# Recognition along the strand edges of a beta-barrel domain

A tryptophan stood out on the target, a TonB-dependent receptor-like beta-barrel domain-containing protein from Sorangium cellulosum. Side chains from two strands of a 63-residue minibinder gathered around its ring, at one end of a long stretch of paired backbone.

Target sequence: MTLQPSVALGWRFAEWGSLYYRNAISFFNLKDLRWIGVIDVNAAVLGIHHRELTLELGPSLDVFAVPLCADTWCQREHGLAPALHLGATLSPAPESRLRGRGTVHAAYIPGIAWSGISISIAVEGVYRF

Starting binder: MELEKYYPPFELRILMFKKKDGNQDIYIFIITINADGSSQTTIVITIKIDDDGDVEIKIDISN

This is the structural model for those sequences.
């Protein structure tokens, strides 16, 4: 069972550069299945290509819904969170469709009653069609 | 135009939230660890600091 589906659609506008949209949805379970948080990442990413390496950076607008509990009460904070997405993708061979990617993603989460930040680090496998 | 599909075998996420509640500041840290998309470990740390400087800490861990 996968909890983090993601897809990207892009356009290579130059030999050195690409621009693409990345969507990724993260779920996390805070207590049991009754308290599930979600962050939906929508990033506009500039890819900088050099040999087998692609560096990735761009802004994201995240849609979040996070339940927060203090003592005897809980509140679901929801809304839009501005974010920054950084990544690096490396191909093990020039012809390989399979690539490895590491990412760092940081978001400011303004809430109704709470304010917060989210930082995530991921290692991903990437298949290019 | 390129289409890419991502399979995240590992993700670490740290969320920190803050709220002022009357005479207290309340911080909640949520740390999630996903491996292969089939299991998730969640650590929730709640810290309460009142105006007098008294501190209360609670840690919950779930799988």
């Amino acid at each position: 069972m996968t909890l983090q589906p993601s897809v990207a659609l892009g356009w290579r506008f130059a030999e050195w550069g690409s621009l693409y949209y990345r969507n990724a949805i993260s779920f996390f379970n805070l207590k049991d299945l009754r308290w599930i948080g979600v962050i939906d990442v929508n990033a506009a990413v500039l890819g900088i290509h050099h040999r087998e390496l692609t560096l990735e950076l761009g802004p994201s607008l995240d849609v979040f819904a996070v339940p927060l509990c203090a003592d005897t009460w809980c509140q679901r904070e929801h809304g839009l969170a501005p974010a920054l997405h950084l990544g690096a993708t490396l191909s093990p061979a020039p012809e390989s469709r399979l690539r490895g990617r590491g990412t760092v993603h940081a978001a400011y989460i303004p809430g109704i009653a709470w304010s917060g930040i989210s930082i995530s680090i991921a290692v991903e496998g990437v298949y290019r069609f | 135009m390129e289409l890419e599909k991502y399979y995240p075998p590992f993700e670490l996420r740290i969320l920190m939230f803050k709220k002022k509640d009357g005479n207290q500041d309340i911080y909640i840290f949520i740390i999630t660890i996903n491996a292969d998309g089939s299991s998730q470990t969640t650590i929730v740390i709640t810290i309460k600091i009142d105006d007098d400087g008294d501190v209360e800490i609670k840690i919950d861990i779930s799988n």

All structures were modelled, and effects on binding were predicted from them rather than measured. Each design was made from the template, meaning the best binder so far.

## The first strand's opening residues

With E4I in the binder, predicted binding came out about equal to the template's, and glutamate stayed. Isoleucine gave up a salt bridge to target R101 but gained packing and a backbone hydrogen bond with target A8, apparently an even trade.

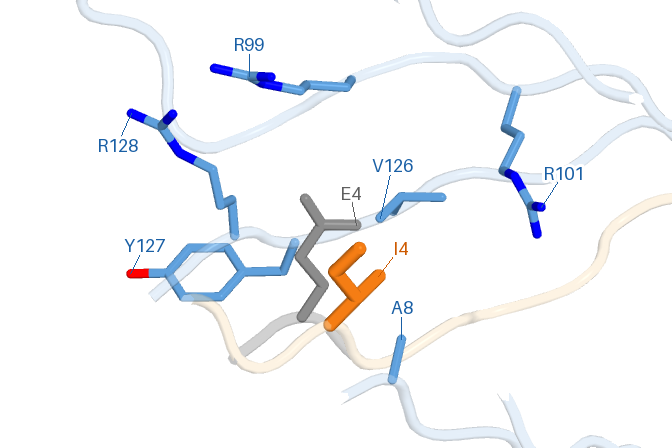
E4I beside target A8, R101 and V126, with the old side chain gray, the new one orange and target residues blue. Dashes in these pictures mark polar contacts in a single prediction; the text counts only contacts that most of the models share.

Y6I made the binder a better predicted partner and entered the template. Tyrosine had only grazed the surface, whereas isoleucine rested against target S6 and E124 and formed a backbone hydrogen bond with that serine. Beta-branched residues favor extended strands, which may explain the added pairing.

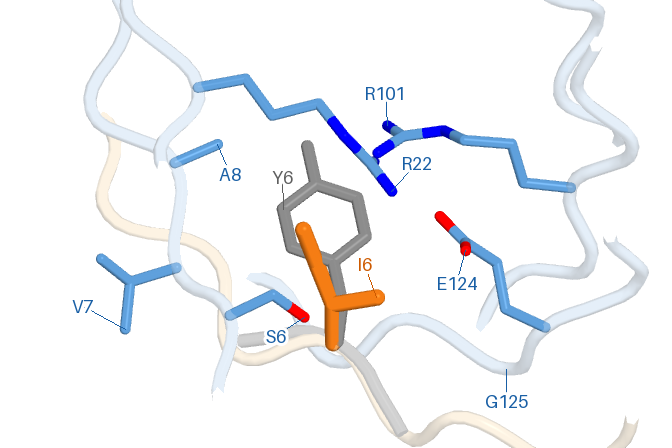
Y6I beside target S6, V7 and E124.

According to the model, E2D+I6Y likely diminished binding, and the pair was dropped. The shorter aspartate lost the salt bridge to target R128. Tyrosine now touched a broad patch, including target R22 and R101, but again lacked the backbone bond to target S6, suggesting that pairing mattered more here than breadth of contact.

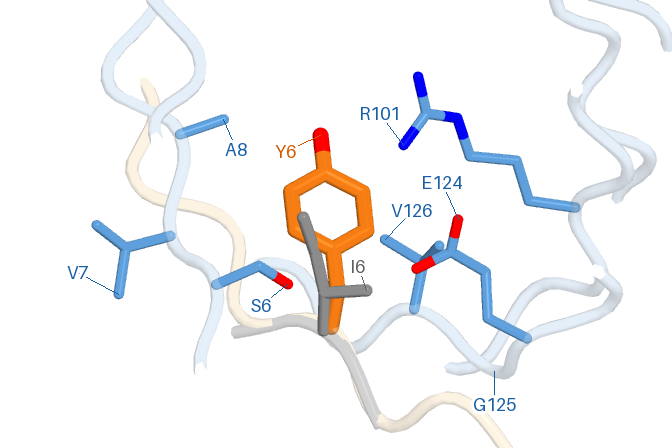
I6Y beside target S6, R101, E124 and V126.

## The tryptophan and the binder's loops

K19F+Q40G was predicted to bind more loosely than the template and was set aside. Phenylalanine kept lysine's contacts with target A113 and W114 and added target W73. Glycine, however, lost glutamine's packing against target F28 and its hydrogen bonds to the backbone of target F27 and N29. Binder L15 and I30 also lost contacts in that patch, and these losses plausibly outweighed the aromatic gain.

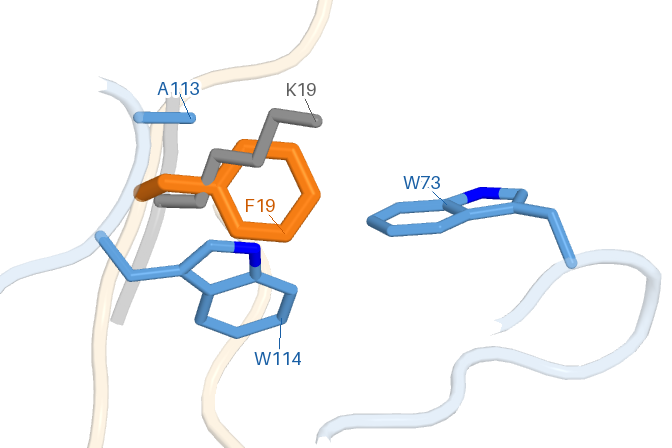
K19F beside target W73, A113 and W114.

For D21K, the prediction was no real difference, so the template stood. The replacement removed a negative charge near target D71, but lysine found no lasting partner. Repulsion from this binder loop may have cost little.

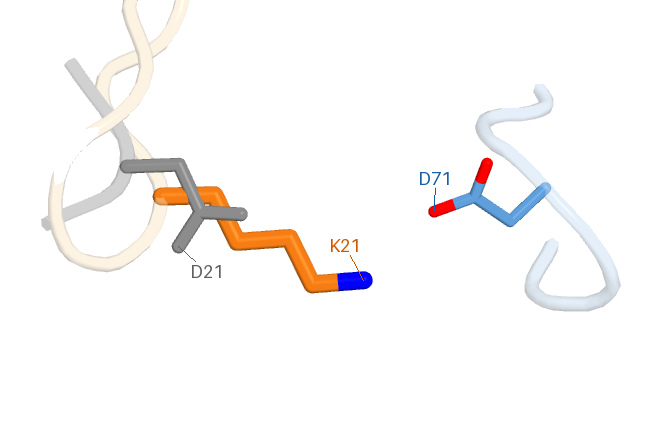
D21K beside target D71.

## Along the paired strands

When K5V+L12M+I26S was introduced, predicted binding improved, and this design became the template. The replaced positions kept their contacts: valine with target Y127 and F129, methionine with the backbone of target I121, and serine with target W114. Elsewhere, binder F10 gained packing against target V123, and binder K20 bonded to the backbone of target G111 and A113. The benefit may have been indirect, and no single replacement could be credited.

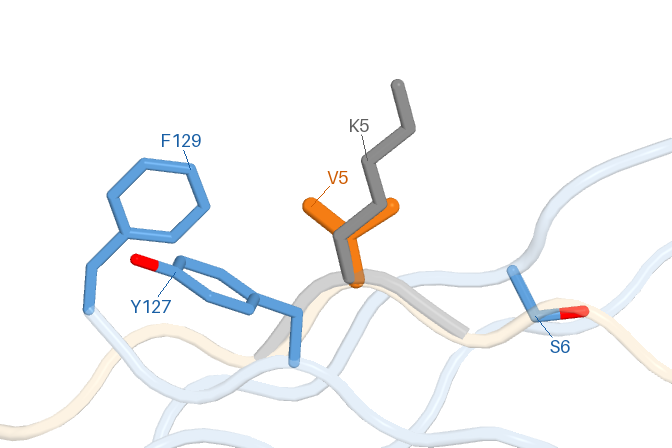
K5V beside target Y127 and F129.

With E4F+R13S+S26V, modelled binding came out weaker, and none was kept. Phenylalanine lost the salt bridge to target R101, serine lost arginine's hydrogen bonds to target S26 and S118, and valine still touched target W114. Hydrogen bonds from binder E11 and K20 also disappeared. Since position 4 had already tolerated a hydrophobic residue, the loss of arginine's long polar reach was a reasonable suspect.

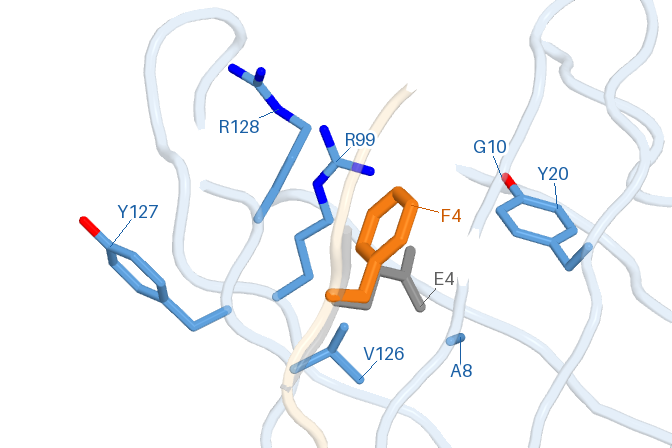
E4F beside target A8, Y20, V126 and R128.

M1P+P9L gave better predicted binding and was carried forward. The terminal proline only brushed target L9, where methionine had packed. At binder position 9, leucine kept the contact with target E124 and added packing and a backbone hydrogen bond with target V123. Proline lacks an amide hydrogen, so removing it from mid-strand probably mended a gap in the pairing.

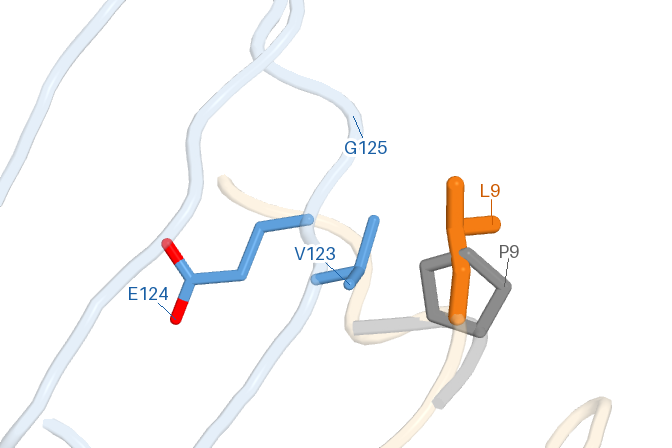
P9L beside target V123, E124 and G125.

The model suggested that L3V+I14L likely had no effect on binding, and the template was retained. Valine still lay against target F129, and leucine preserved the backbone bond to target I119. Both conservative replacements seemed to fill their predecessors' roles.

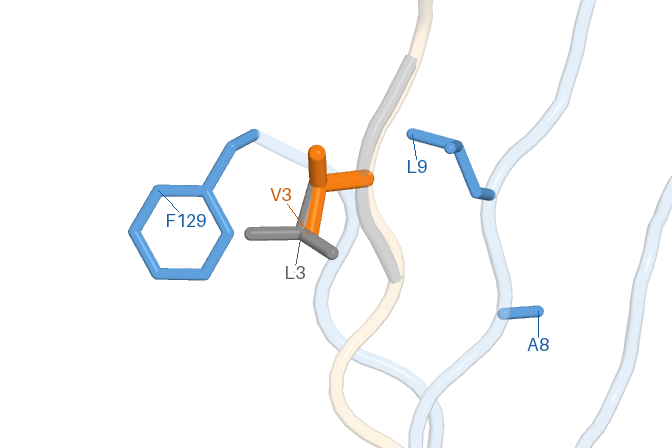
L3V beside target A8, L9 and F129.

## The two ends of the long strand

F17Y+K18W was probably looser than the template, by prediction, and was discarded. Binder F17 had occupied a hydrophobic patch formed by target V66, L68, I109 and W114. Tyrosine lost the first two, instead touching target F64 and hydrogen-bonding to target D62, so its hydroxyl may have drawn the ring out of place. Tryptophan kept the backbone bond to target S115 and added packing, while binder K20 lost its bond to target G111.

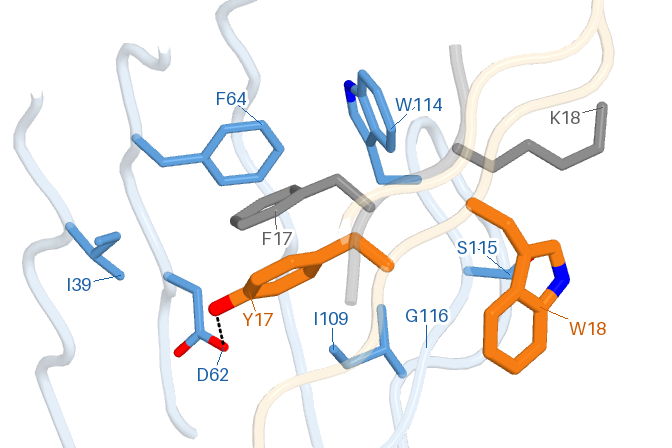
F17Y+K18W near target D62, F64, I109 and W114, with the old binder laid onto the new pose.

For P1Q+M12S+K20I, the computed verdict was about even, leaving the template unchanged. Glutamine, like proline, scarcely met the target, and serine maintained the backbone bond to target I121. Isoleucine lost the bond to target G111 but kept the pairing with target A113 and the surrounding packing, which apparently sufficed.

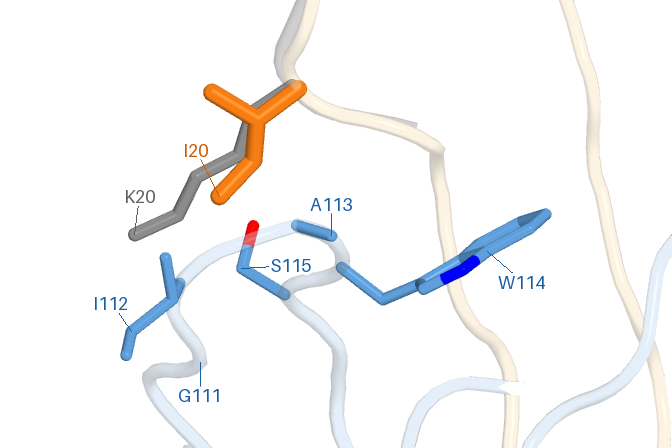
K20I beside target G111, A113, W114 and S115.

When L3Y+Y7F+L9N was introduced, predicted binding worsened, and the design was dropped. All three positions kept their backbone bonds. Tyrosine added contact with target L9, and phenylalanine's packing shifted from target P5 to G125. Asparagine lost leucine's packing against target V123 and E124, while binder P8 and N34 parted from target L3. Asparagine's polarity and weak preference for strands may have contributed.

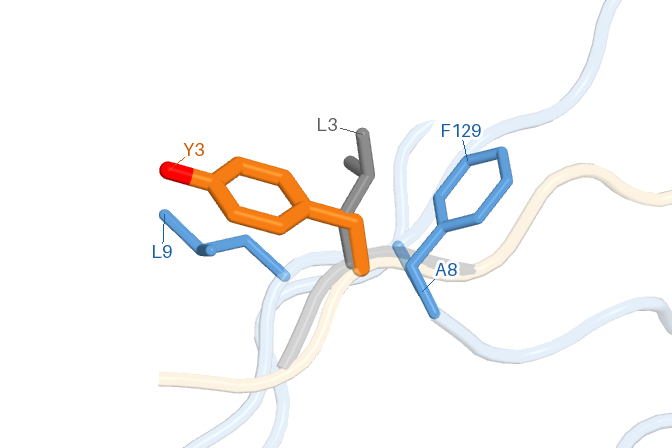
L3Y beside target A8, L9 and F129.

## Side chains across the sheet

With E4Q, expected binding came out level with the template's, and glutamate again stayed. Glutamine exchanged salt bridges to target R101 and R128 for a hydrogen bond to the former, and packed against target A8, Y20 and V126. As with isoleucine, the charge appeared dispensable.

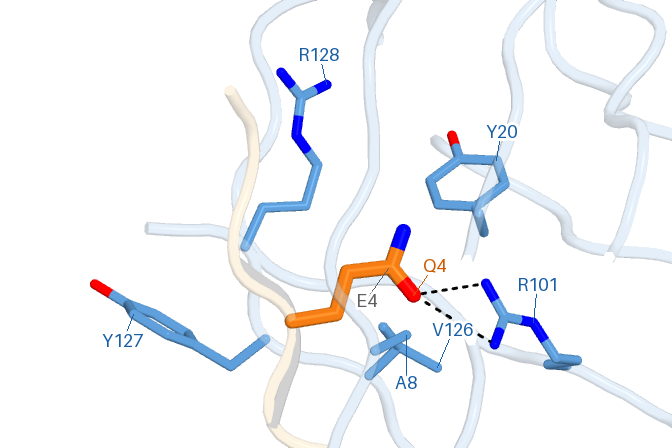
E4Q beside target A8, Y20, R101 and R128.

E11L+K20N+Q40V made the binder a worse predicted partner and was not adopted. Leucine could not reproduce glutamate's hydrogen bond to target S26. Valine touched target M1 and T2 in place of glutamine's contacts with target F27, F28 and N29. Asparagine added hydrogen bonds to target I112 and S115, seemingly too little to compensate.

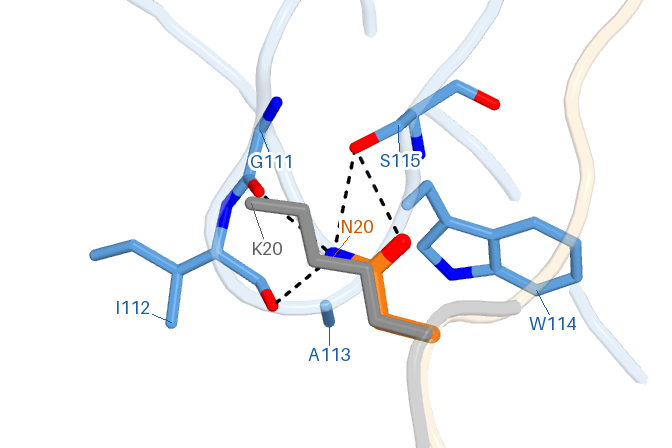
K20N beside target G111, I112, A113 and S115.

According to the model, L3I+I14A+L15F likely diminished binding by a large margin, and the template stood. Isoleucine still packed against target F129, and alanine kept the backbone bond to target I119. Phenylalanine lost leucine's contact with target F28 and met target I39 instead, while binder I6 and K20 shed some packing. A poorly fitting ring or alanine's weaker strand preference may have mattered, but the contacts did not fully explain so large a drop.

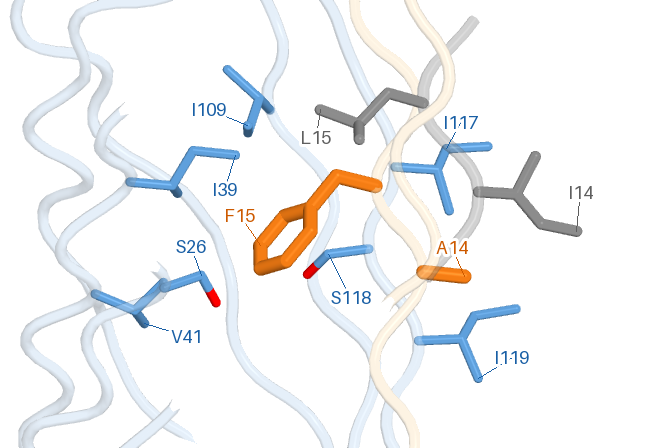
I14A+L15F near target I39, S118 and I119.

Y7H+E11Q+S39I was predicted to bind more tightly and became the template. Histidine kept the backbone bond to target G125 but lost tyrosine's contact with target P5. Glutamine preserved the hydrogen bond to target S26, and isoleucine just reached target M1, where serine had made no lasting contact. Binder Q40 gained a backbone bond to target M1, and binder M12 packed against target I121. These neighboring gains may explain the result, although no replacement was tested alone.

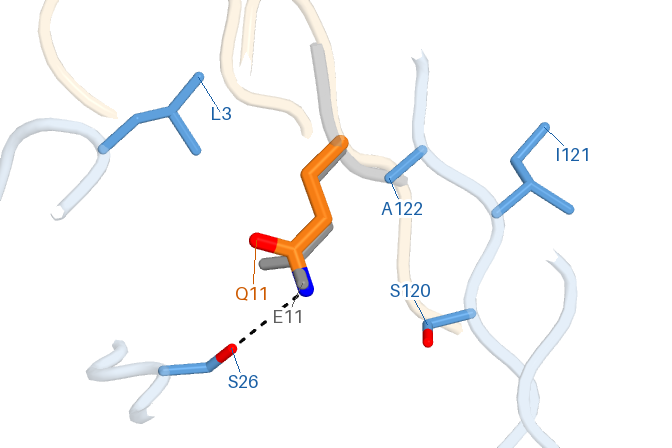
E11Q beside target S26, S120 and A122.

## The whole interface

That last design was the best overall, with far better predicted binding than the start. It carried M1P+K5V+Y6I+Y7H+P9L+E11Q+L12M+I26S+S39I.

Final binder: PELEVIHPLFQMRILMFKKKDGNQDSYIFIITINADGSIQTTIVITIKIDDDGDVEIKIDISN

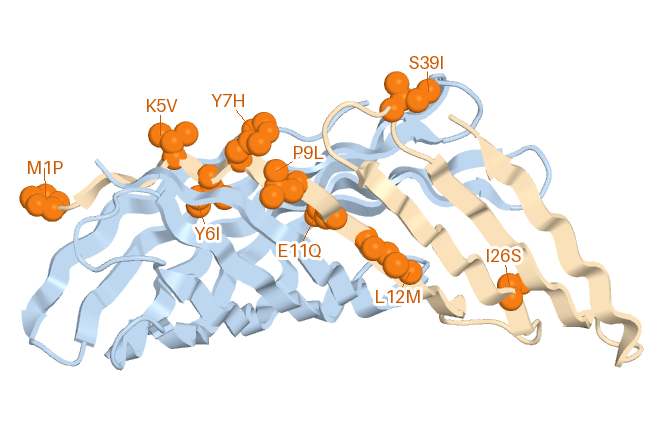
The final complex, with the target pale blue, the binder pale orange and side chains that differ from the start as orange spheres.

The predictions favored a long binder strand paired with two target edges, S115 to F129 and S6 to G10. Aliphatic side chains suited binder positions 6 and 9, with isoleucine at 6 the only gain traced to a single replacement. The better designs also kept a hydrogen-bonding glutamate or glutamine at binder position 11, arginine at 13, leucine at 15 against target F28, phenylalanine at 17 beside target W114, and glutamine at 40 reaching the target backbone. Binder positions 4, 12 and 21 appeared more permissive.

The predictions disfavored tyrosine at binder position 6. Less certainly, because the replacements came in groups, they argued against proline or asparagine at 9, a short side chain at 13, alanine at 14 together with an aromatic ring at 15, a hydroxyl on the ring at 17, and side chains unable to hydrogen-bond at 11 or 40.